Mutants of a helical minibinder against a Cyanophora paradoxa protein

The surface covered by the binder was mostly helical and hydrophobic. It ran along a helix rich in phenylalanine, isoleucine and leucine near the target's N-terminus and took in part of the C-terminal helix, with a few charged residues at its margins. The target was the uncharacterized 21.2 kDa protein of the psbX-ycf33 intergenic region of Cyanophora paradoxa.

Target sequence: MKTTKSFIIIWTFIGFLLNLLALFTPFELPLFDIADKTNTTYLRMGISFQVASNLFISCVSGATPAKYAQILYLIIGIFGEPLYMTGNSYDMTQDPSWGYVIGSFGASERAGEKAFEKKLSLLNILISSYSGLFVIHAYGAIGLLLHSKSWEHWKSYLIMYSLIPLPSQLVMIFLTSILAFLFRKILD

Starting binder, 78 residues in three helices: EEEEEEAEDEKGFALFKRVIKGFIGQVELNRILAEASGEPNSLMKATFAFFADAAKTITLEDIQLVLRVLRNSRRKSN

Predicted complex (target, then binder):
């Protein structure tokens, strides 16, 4: 019991600190970065290691610590000052990207459960991580649809929030899945 | 054997608490310096400062201790 609590607490804080470092660490592929570097808020978060970090913690520690780390991260972002908010309130219904936030919790659950469902292998970790990524973009697409005025508006949102960051996310998750596999072998 | 494992768990948790206190200290130091200089407080600066300091102060033995604690915790939960 004490040992189980210690495992969750330690990984929750590791996940939180890693997510915070990852948020401030962008990874950009030159393939799709030819025209618009001016929309930095949405693009910076999408091309950062934050998504990969969340999936990494899910595959190494399980769904529960990864979800707790996401909750702590959001609490700090809502009440913290220089992250992404001026002031103390956050209106998710006004932010087109709120579906990606909800999807992040679903991704933690999906990837964490799937990563521990079978014997440890690099292939299983990769499958688990990419299934989590799909969940993030599926929830994100639904959130964008609810925020869209037309089909063309929705398509424009999808390009900005999903398509442009996706190549970077695929590479980052491949790299972090290798690390997750190695960490699991050390810890198991 | 159980007493040795429990002692290691306590040492590992003490190290972990020290790390958390270090992060909180970096955030508070950065807030004080920003206030004194008139610059905006930056969680990004505090985060990078914490990791830079940790890279200098956390030893291989500390890392190994935390890994052993996490391994022991995983075995007991299985």
């Amino acid at each position: 019991m004490k040992t189980t609590k210690s495992f969750i607490i330690i990984w929750t804080f590791i996940g939180f600190l890693l997510n915070l470092l990852a948020l401030f660490t962008p990874f950009e592929l030159p393939l799709f970065d030819i025209a618009d570097k001016t929309n930095t808020t949405y693009l910076r978060m999408g091309i950062s290691f934050q998504v990969a970090s969340n999936l990494f913690i899910s595959c190494v520690s399980g769904a529960t610590p990864a979800k707790y780390a996401q909750i702590l991260y959001l609490i700090i972002g809502i009440f913290g000052e220089p992250l992404y908010m001026t002031g103390n309130s956050y209106d998710m219904t006004q932010d087109p990207s709120w579906g990606y936030v909800i999807g992040s919790f679903g991704a933690s659950e999906r990837a964490g459960e799937k990563a521990f469902e079978k014997k440890l292998s690099l292939l299983n970790i990769l499958i688990s991580s990419y299934s989590g990524l799909f969940v993030i973009h599926a929830y994100g697409a639904i959130g964008l649809l609810l925020h869209s005025k037309s089909w063309e508006h929705w398509k424009s949102y999808l390009i900005m929030y999903s398509l442009i960051p996706l190549p970077s996310q695929l590479v980052m998750i491949f790299l972090t899945s290798i690390l997750a596999f190695l960490f699991r072998k050390i810890l198991d | 054997e159980e007493e040795e494992e429990e002692a290691e768990d306590e040492k590992g948790f003490a190290l972990f608490k020290r790390v958390i206190k270090g992060f909180i200290g970096q955030v508070e130091l950065n807030r004080i310096l920003a206030e004194a200089s008139g610059e905006p407080n930056s969680l990004m600066k505090a985060t990078f400062a914490f990791f830079a300091d940790a890279a200098k102060t956390i030893t291989l033995e500390d890392i190994q201790l935390v890994l052993r604690v996490l391994r022991n915790s995983r075995r007991k939960s299985n």

All structures and effects on binding were computed, and none was measured. Each mutant was made from the best design so far, called the template, and compared with it. The first template was the starting binder, which could not be placed reliably on the target.

The first mutant combined M44V in binder helix 2 with K76T in helix 3, neither old residue having assignable contacts. It seemed from the prediction to bind about as strongly as the template. Its placement remained uncertain, and neither mutation was kept.

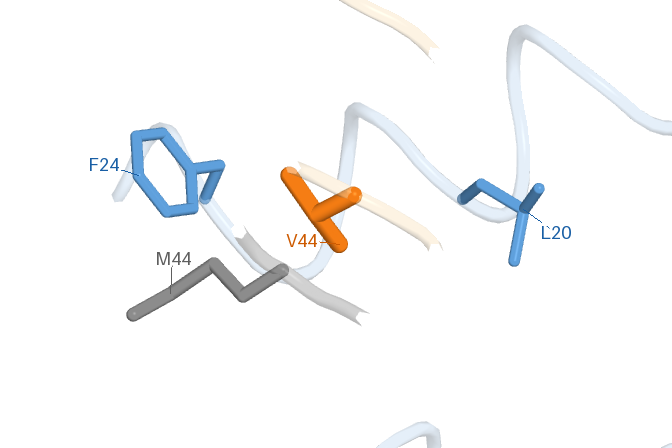
Close-up of M44V with target Leu20 and Phe24, showing the old side chain in gray, the new one in orange and target residues in blue. Here and below, any dashes link polar atoms that lie close in one sampled model; the text counts only contacts that most of the models share.

L43V in helix 2 was paired with R74W in helix 3, again with no known partners for the old residues. Predicted affinity was compromised. There was still no dependable pose to explain the loss, and the pair was dropped.

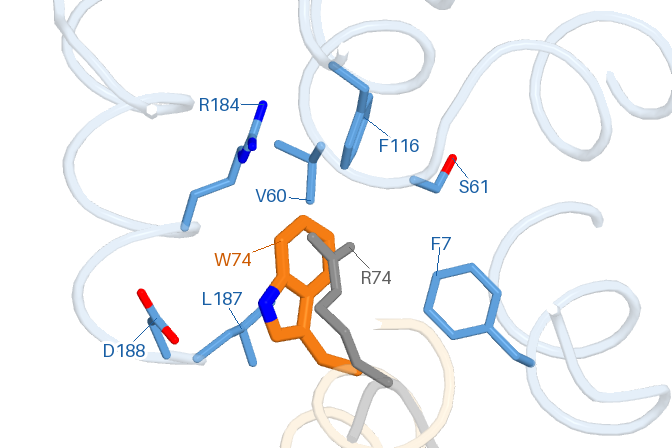
R74W with target residues including Phe116, Arg184 and Asp188.

M44V returned on the same unplaced template, this time with K76N. The mutant was expected to be just as able to bind. As with threonine, asparagine at binder position 76 alongside Val44 produced no settled interface, and the template stayed.

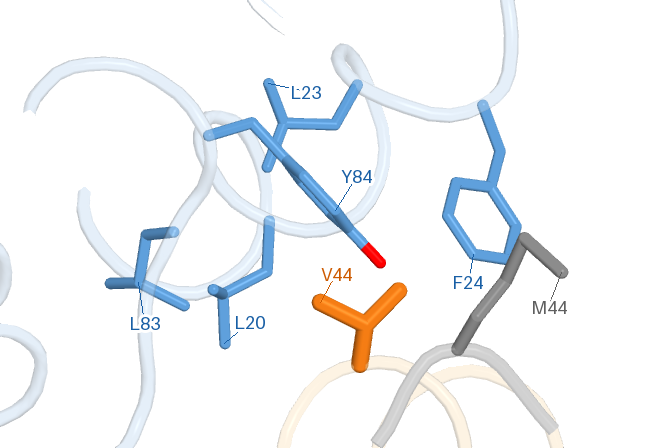
M44V with target Leu20, Leu23, Phe24, Leu83 and Tyr84.

Next came M44K with L70Y in helix 3, replacing two hydrophobic residues whose partners were undefined. In the prediction, this mutant appeared to bind more strongly than the template, and it took up a definite pose. Binder Lys44 lay against target Phe24, presumably through its hydrocarbon stem. Binder Tyr70 nestled among target Phe7, Trp11, Val60, Phe183 and Leu187 and hydrogen-bonded to the Val60 backbone. A ring tipped with a hydroxyl plausibly suited a greasy pocket with a backbone group within reach, although neither mutation was tested alone. Both entered the template.

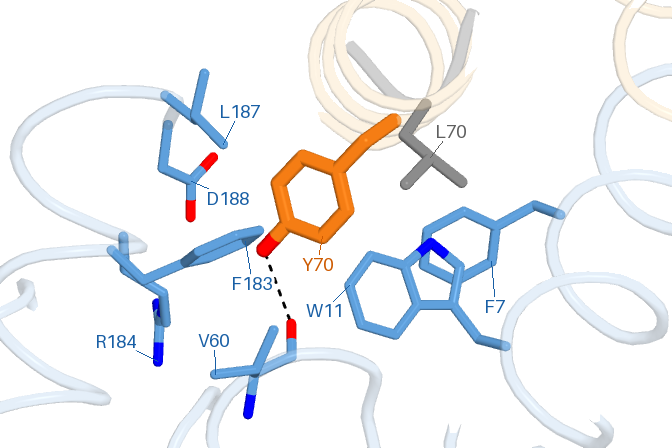
L70Y with target residues including Phe7, Trp11, Val60, Phe183 and Leu187.

V66K changed a helix 3 valine that only grazed target Ile10 and Ile14. Predicted affinity was severely compromised, and the binder lost its defined placement. A charge facing two isoleucines would have to shed water without gaining a partner, which probably explained the cost. Val66 was retained.

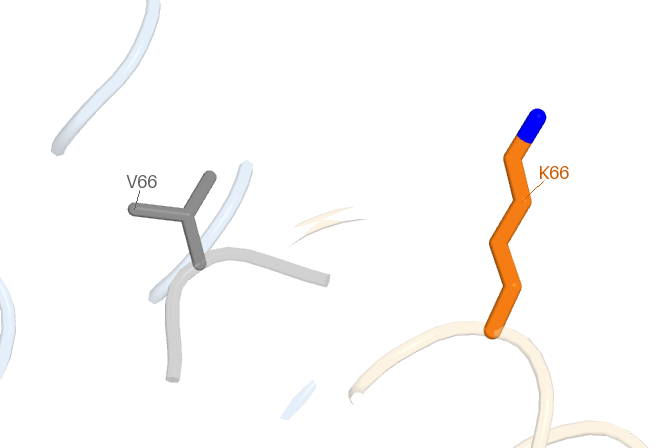
V66K, with the template superposed on the mutant's pose.

F13Y and F23M were made together in helix 1, where binder Phe13 touched target Ile9 and binder Phe23 spanned target Phe16, Leu17 and Leu20. The pair was predicted to leave the binder less able to bind. Tyr13 still met target Ile9, but Met23 reached only the target's Phe13, and the binder's Phe16 lost target Ile10 and Ile14. Removal of the broad ring at position 23 was a likely cause, though the added hydroxyl at 13 could not be excluded. Neither was kept.

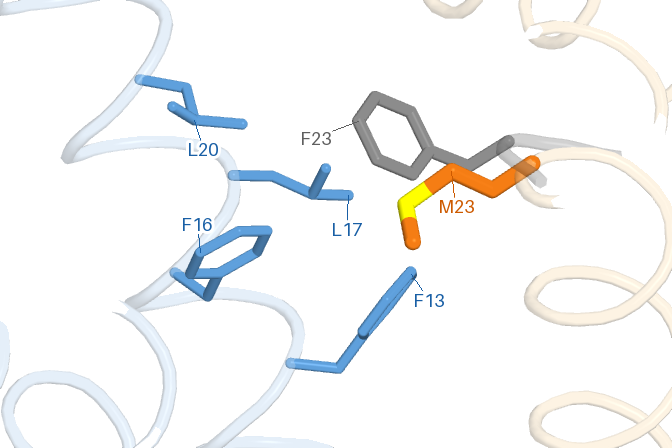
F23M with target Phe13, Phe16, Leu17 and Leu20.

I20K replaced a helix 1 residue resting on target Phe13, and S42N a helix 2 residue just within reach of target Glu81. The modelled mutant seemed to bind far less strongly than the template and was discarded. No trustworthy pose remained. Lysine on a hydrophobic face was the natural suspect, as with V66K, but its effect could not be separated from that of Asn42.

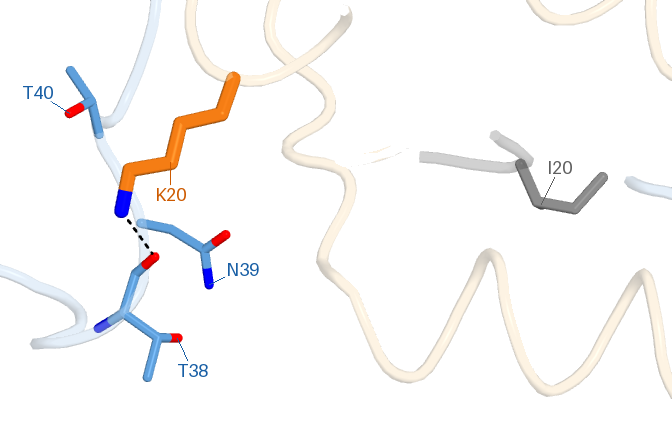
I20K with target Thr38, Asn39 and Thr40, the template overlaid on the mutant's pose.

F51Y was combined with K76H. Binder Phe51, in helix 2, lay on target Leu17 and Leu21, while binder Lys76 touched and hydrogen-bonded to target Thr3. Computed affinity was essentially unaltered. Tyr51 kept the packing and added hydrogen bonds to the backbone of target Leu17 and Leu18, whereas His76 had no lasting contact. Gain and loss may have cancelled, or both may have been small. The template was unchanged.

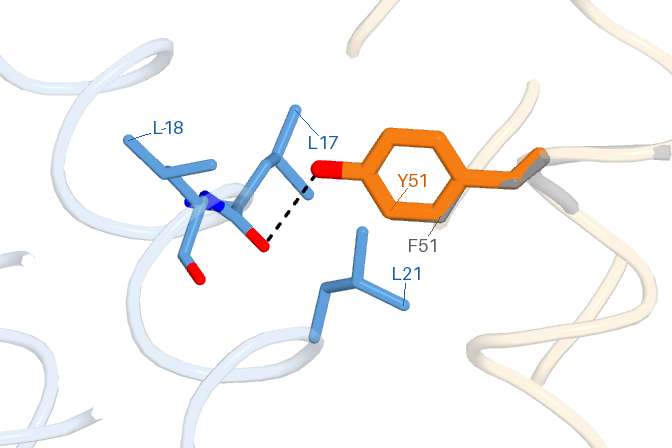
F51Y with target Leu17, Leu18 and Leu21.

E10N and K44W replaced a helix 1 glutamate salt-bridged to target Lys2 and the lysine lying on target Phe24. The mutant was expected to be less able to bind and was set aside. Trp44 covered target Leu21 as well as Phe24, but Asn10 found no steady partner, and binder Phe16 again lost target Ile10 and Ile14. The extra aromatic surface apparently did not make up for the losses along helix 1.

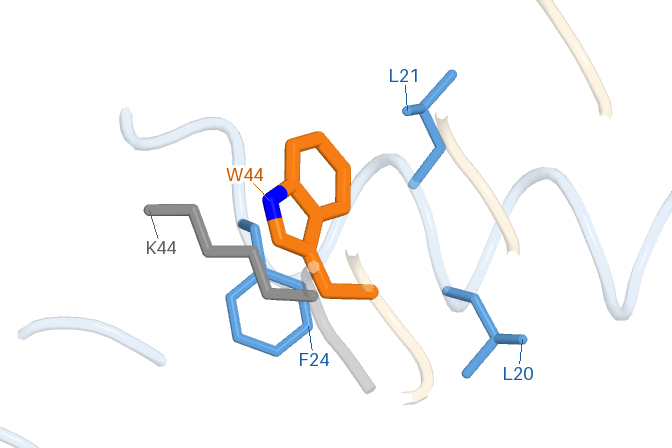
K44W with target Leu20, Leu21 and Phe24.

S42M and S73L enlarged two binder serines, the first brushing target Glu81 and the second, in helix 3, sitting against target Phe7. This mutant appeared in the computation to bind less strongly than the template. Its pose was too uncertain to show why, though either larger side chain might have crowded the interface. Both were dropped.

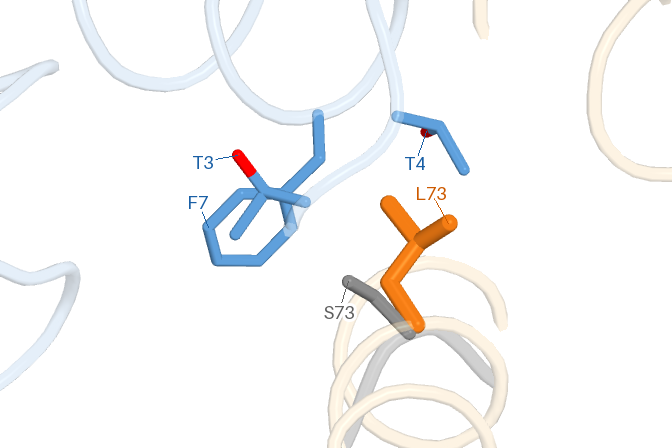
S73L with target Thr3, Thr4 and Phe7.

F16M was then paired with S73A. Binder Phe16, in helix 1, touched target Ile10 and Ile14, and binder Ser73 touched target Phe7. Predicted affinity was improved. Met16 lay across target Ile9, Ile10 and Phe13, and Ala73 stayed on target Phe7. Binder Asp9 also traded its hydrogen bond with target Thr3 for bonds to Thr4 and Ser6. Flexible methionine may have followed the target helix better, and small, nonpolar alanine may have suited the neighboring ring, but the credit could not be divided. Both were carried forward.

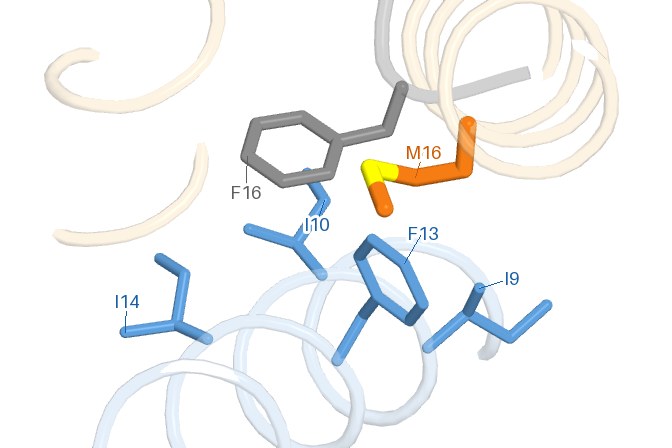
F16M with target Ile9, Ile10, Phe13 and Ile14.

S42H and L43V altered neighbors in helix 2, where Ser42 skimmed target Glu81 and Leu43 leaned on target Glu81 and Leu83. They were predicted to leave the binder just as able to bind. His42 hydrogen-bonded to target Glu81, both new residues touched target Pro82, and Val43 kept target Leu83. Binder Asp9, however, lost some hydrogen bonding, which perhaps offset the gains. The template stayed as it was.

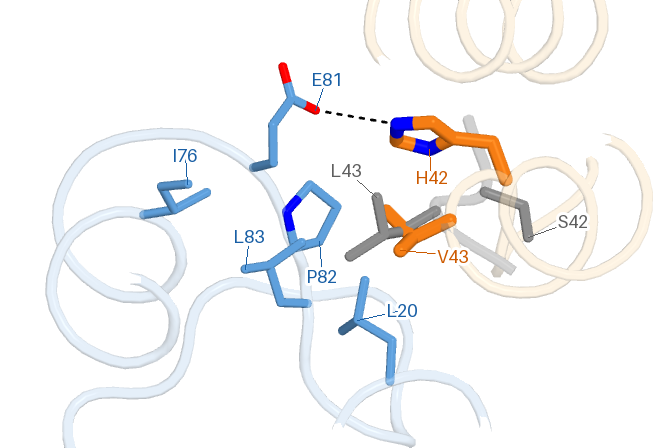
L43V and S42H with target residues including Glu81, Pro82 and Leu83.

V66W replaced the valine that now rested on target Ile10. The modelled mutant seemed to bind about as strongly as the template and was not adopted. Trp66 reached target Ile14 as well as Ile10. Set beside V66K, this suggested that the position tolerated hydrophobic bulk far better than a positive charge, without profiting from it.

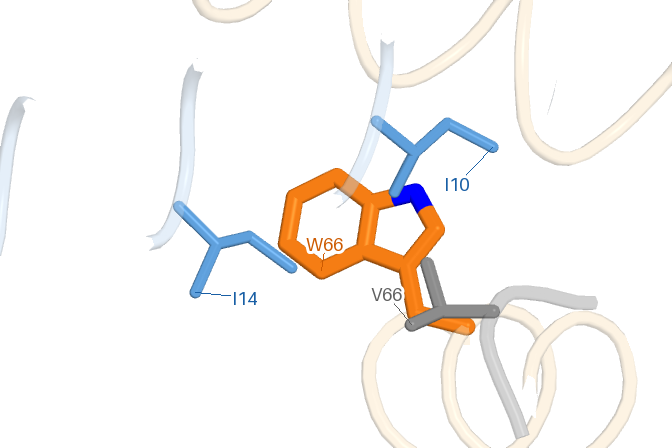
V66W with target Ile10 and Ile14.

K76D reversed the charge of a residue near the binder's C-terminus that touched target Lys2. Predicted affinity was about the same. Asp76 formed a salt bridge with that lysine, but ion pairs at an interface's edge compete with water, which may be why it brought no clear benefit. Binder Lys76 remained.

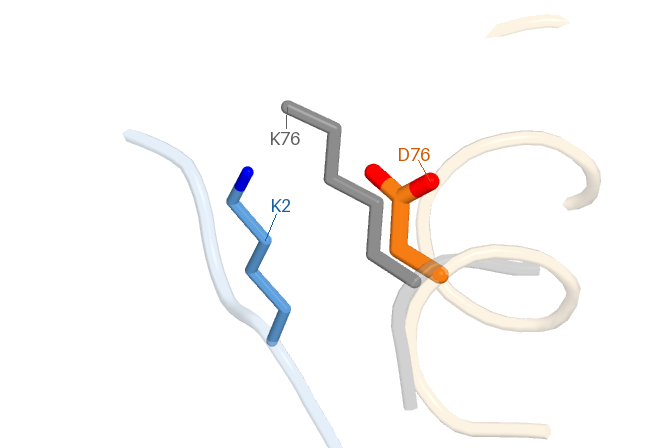
K76D with target Lys2.

G12L added a side chain in helix 1 where glycine made only glancing contact with target Ser6 and Ile10. The mutant was expected to be far less able to bind and was rejected. Leu12 pressed on both residues, while in helix 2 binder Thr47 lost target Leu20 and binder Phe51 lost target Leu21. The leucine probably acted as a wedge where glycine had let the helices approach closely.

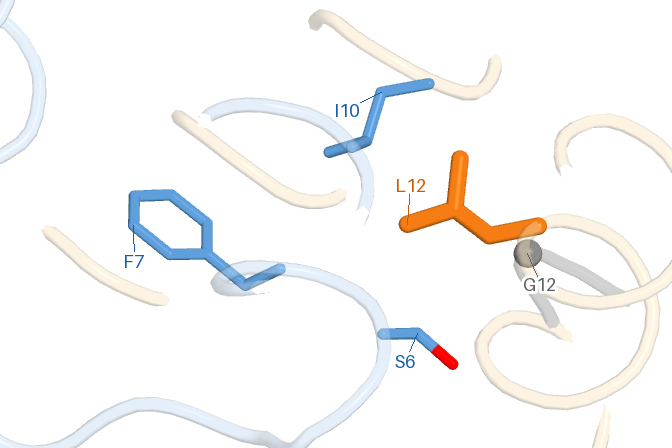
G12L with target Ser6, Phe7 and Ile10.

F13Q replaced the helix 1 ring that lay on target Ile9. This mutant appeared in the prediction to bind more strongly than the template. Gln13 sat against target Lys5 and Ser6 instead, and binder Leu43, Arg71 and Ala73 gained contacts with target Phe24, Leu187 and Met1, respectively. A flexible polar side chain likely suited this polar end of the target helix and let the whole binder settle better. The mutant became the template.

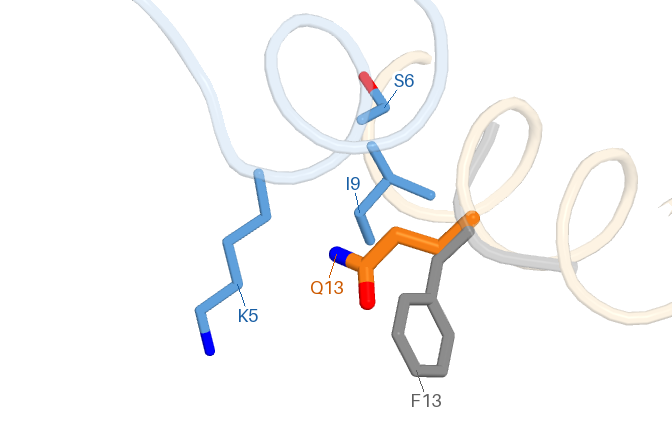
F13Q with target Lys5, Ser6 and Ile9.

Q13L was tested with R74Y. Binder Gln13 touched target Lys5 and Ser6, while binder Arg74 lay on target Met1 and Phe116 and formed a salt bridge with target Asp188, close to the like charge of target Arg184. Computed affinity was compromised. Leu13 turned to target Ile9, and binder Asp9 lost its hydrogen bonds to target Ser6. Tyr74 touched target Met1, Phe116 and Asp188 but could form no salt bridge. Lost polar interactions at either site could have been responsible, and neither mutation was kept.

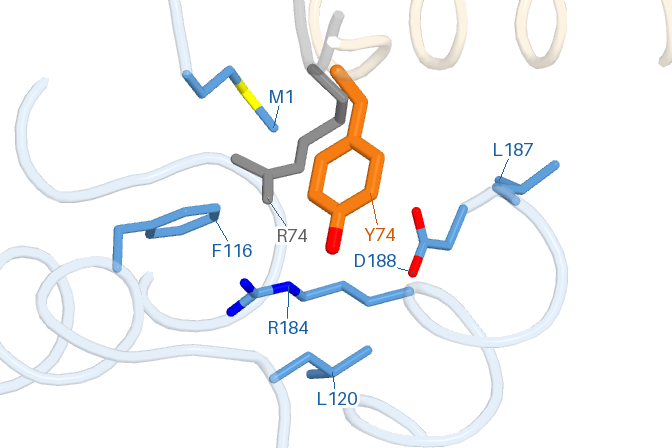
R74Y with target residues including Met1, Phe116, Arg184 and Asp188.

G12K and R74E changed the glycine beside target Ser6 and the arginine paired with target Asp188. The modelled mutant seemed to bind far less strongly than the template and could no longer be placed with confidence. Lysine may have obstructed the close approach at position 12, as leucine appeared to, and glutamate may have been repelled by target Asp188. The two effects were not separated, and the pair was discarded.

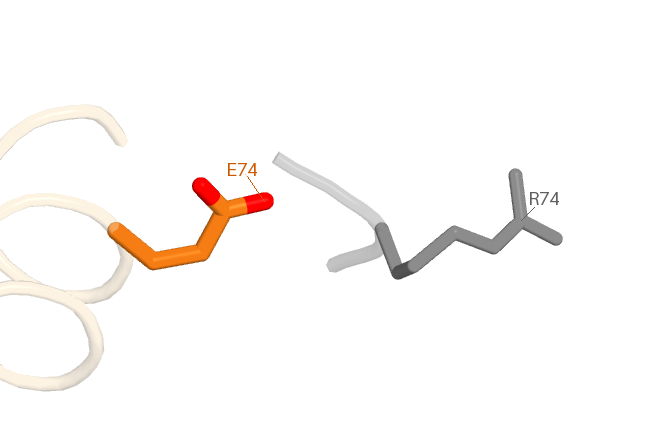
R74E, with the template superposed on the mutant's pose.

The best design overall was the template carrying F13Q, F16M, M44K, L70Y and S73A, which was predicted to bind far better than the starting binder.

Final sequence: EEEEEEAEDEKGQALMKRVIKGFIGQVELNRILAEASGEPNSLKKATFAFFADAAKTITLEDIQLVLRVYRNARRKSN

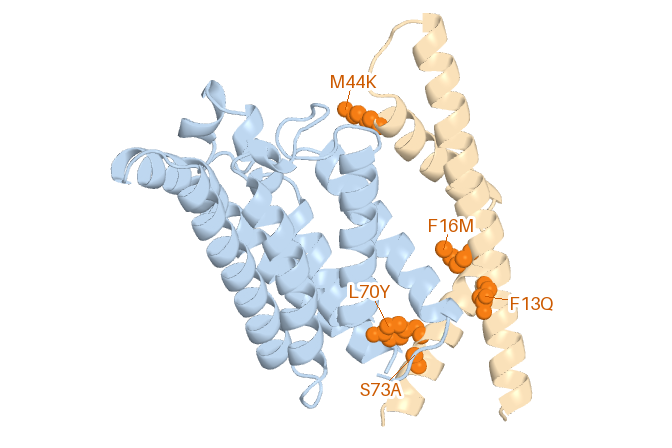
The whole final complex, with the target in pale blue, the binder in pale orange and side chains that differ from the start as orange spheres.

Taken together, the predictions favored a continuous hydrophobic face along the target's first helix. Binder Met16, Val19, Ile20 and Phe23 covered the target from Ile9 to Leu20, while binder Leu43, Lys44, Thr47, Phe48, Phe50 and Phe51 covered it from Phe13 to Phe24. In helix 3, the favored design had tyrosine at 70 in the pocket around target Trp11 and Val60, a hydrophobic residue at 66, a small one at 73 and arginine at 74 beside target Asp188. At the polar end of the site, it had glycine at 12, glutamine at 13 and a hydrogen-bonding aspartate at 9. The preferences at 12, 13 and 66 rested on single mutations, and the others on paired mutations or modelled contacts alone.

The predictions argued against a large side chain at binder position 12 and lysine at 66. With less certainty, they also disfavored lysine at 20, loss of the ring at 23, bulk at 73 and removal of the charges at 10 and 74. Extra bulk at 66 and new polar contacts from 42, 51 or 76 brought no net predicted gain in the mutants tried.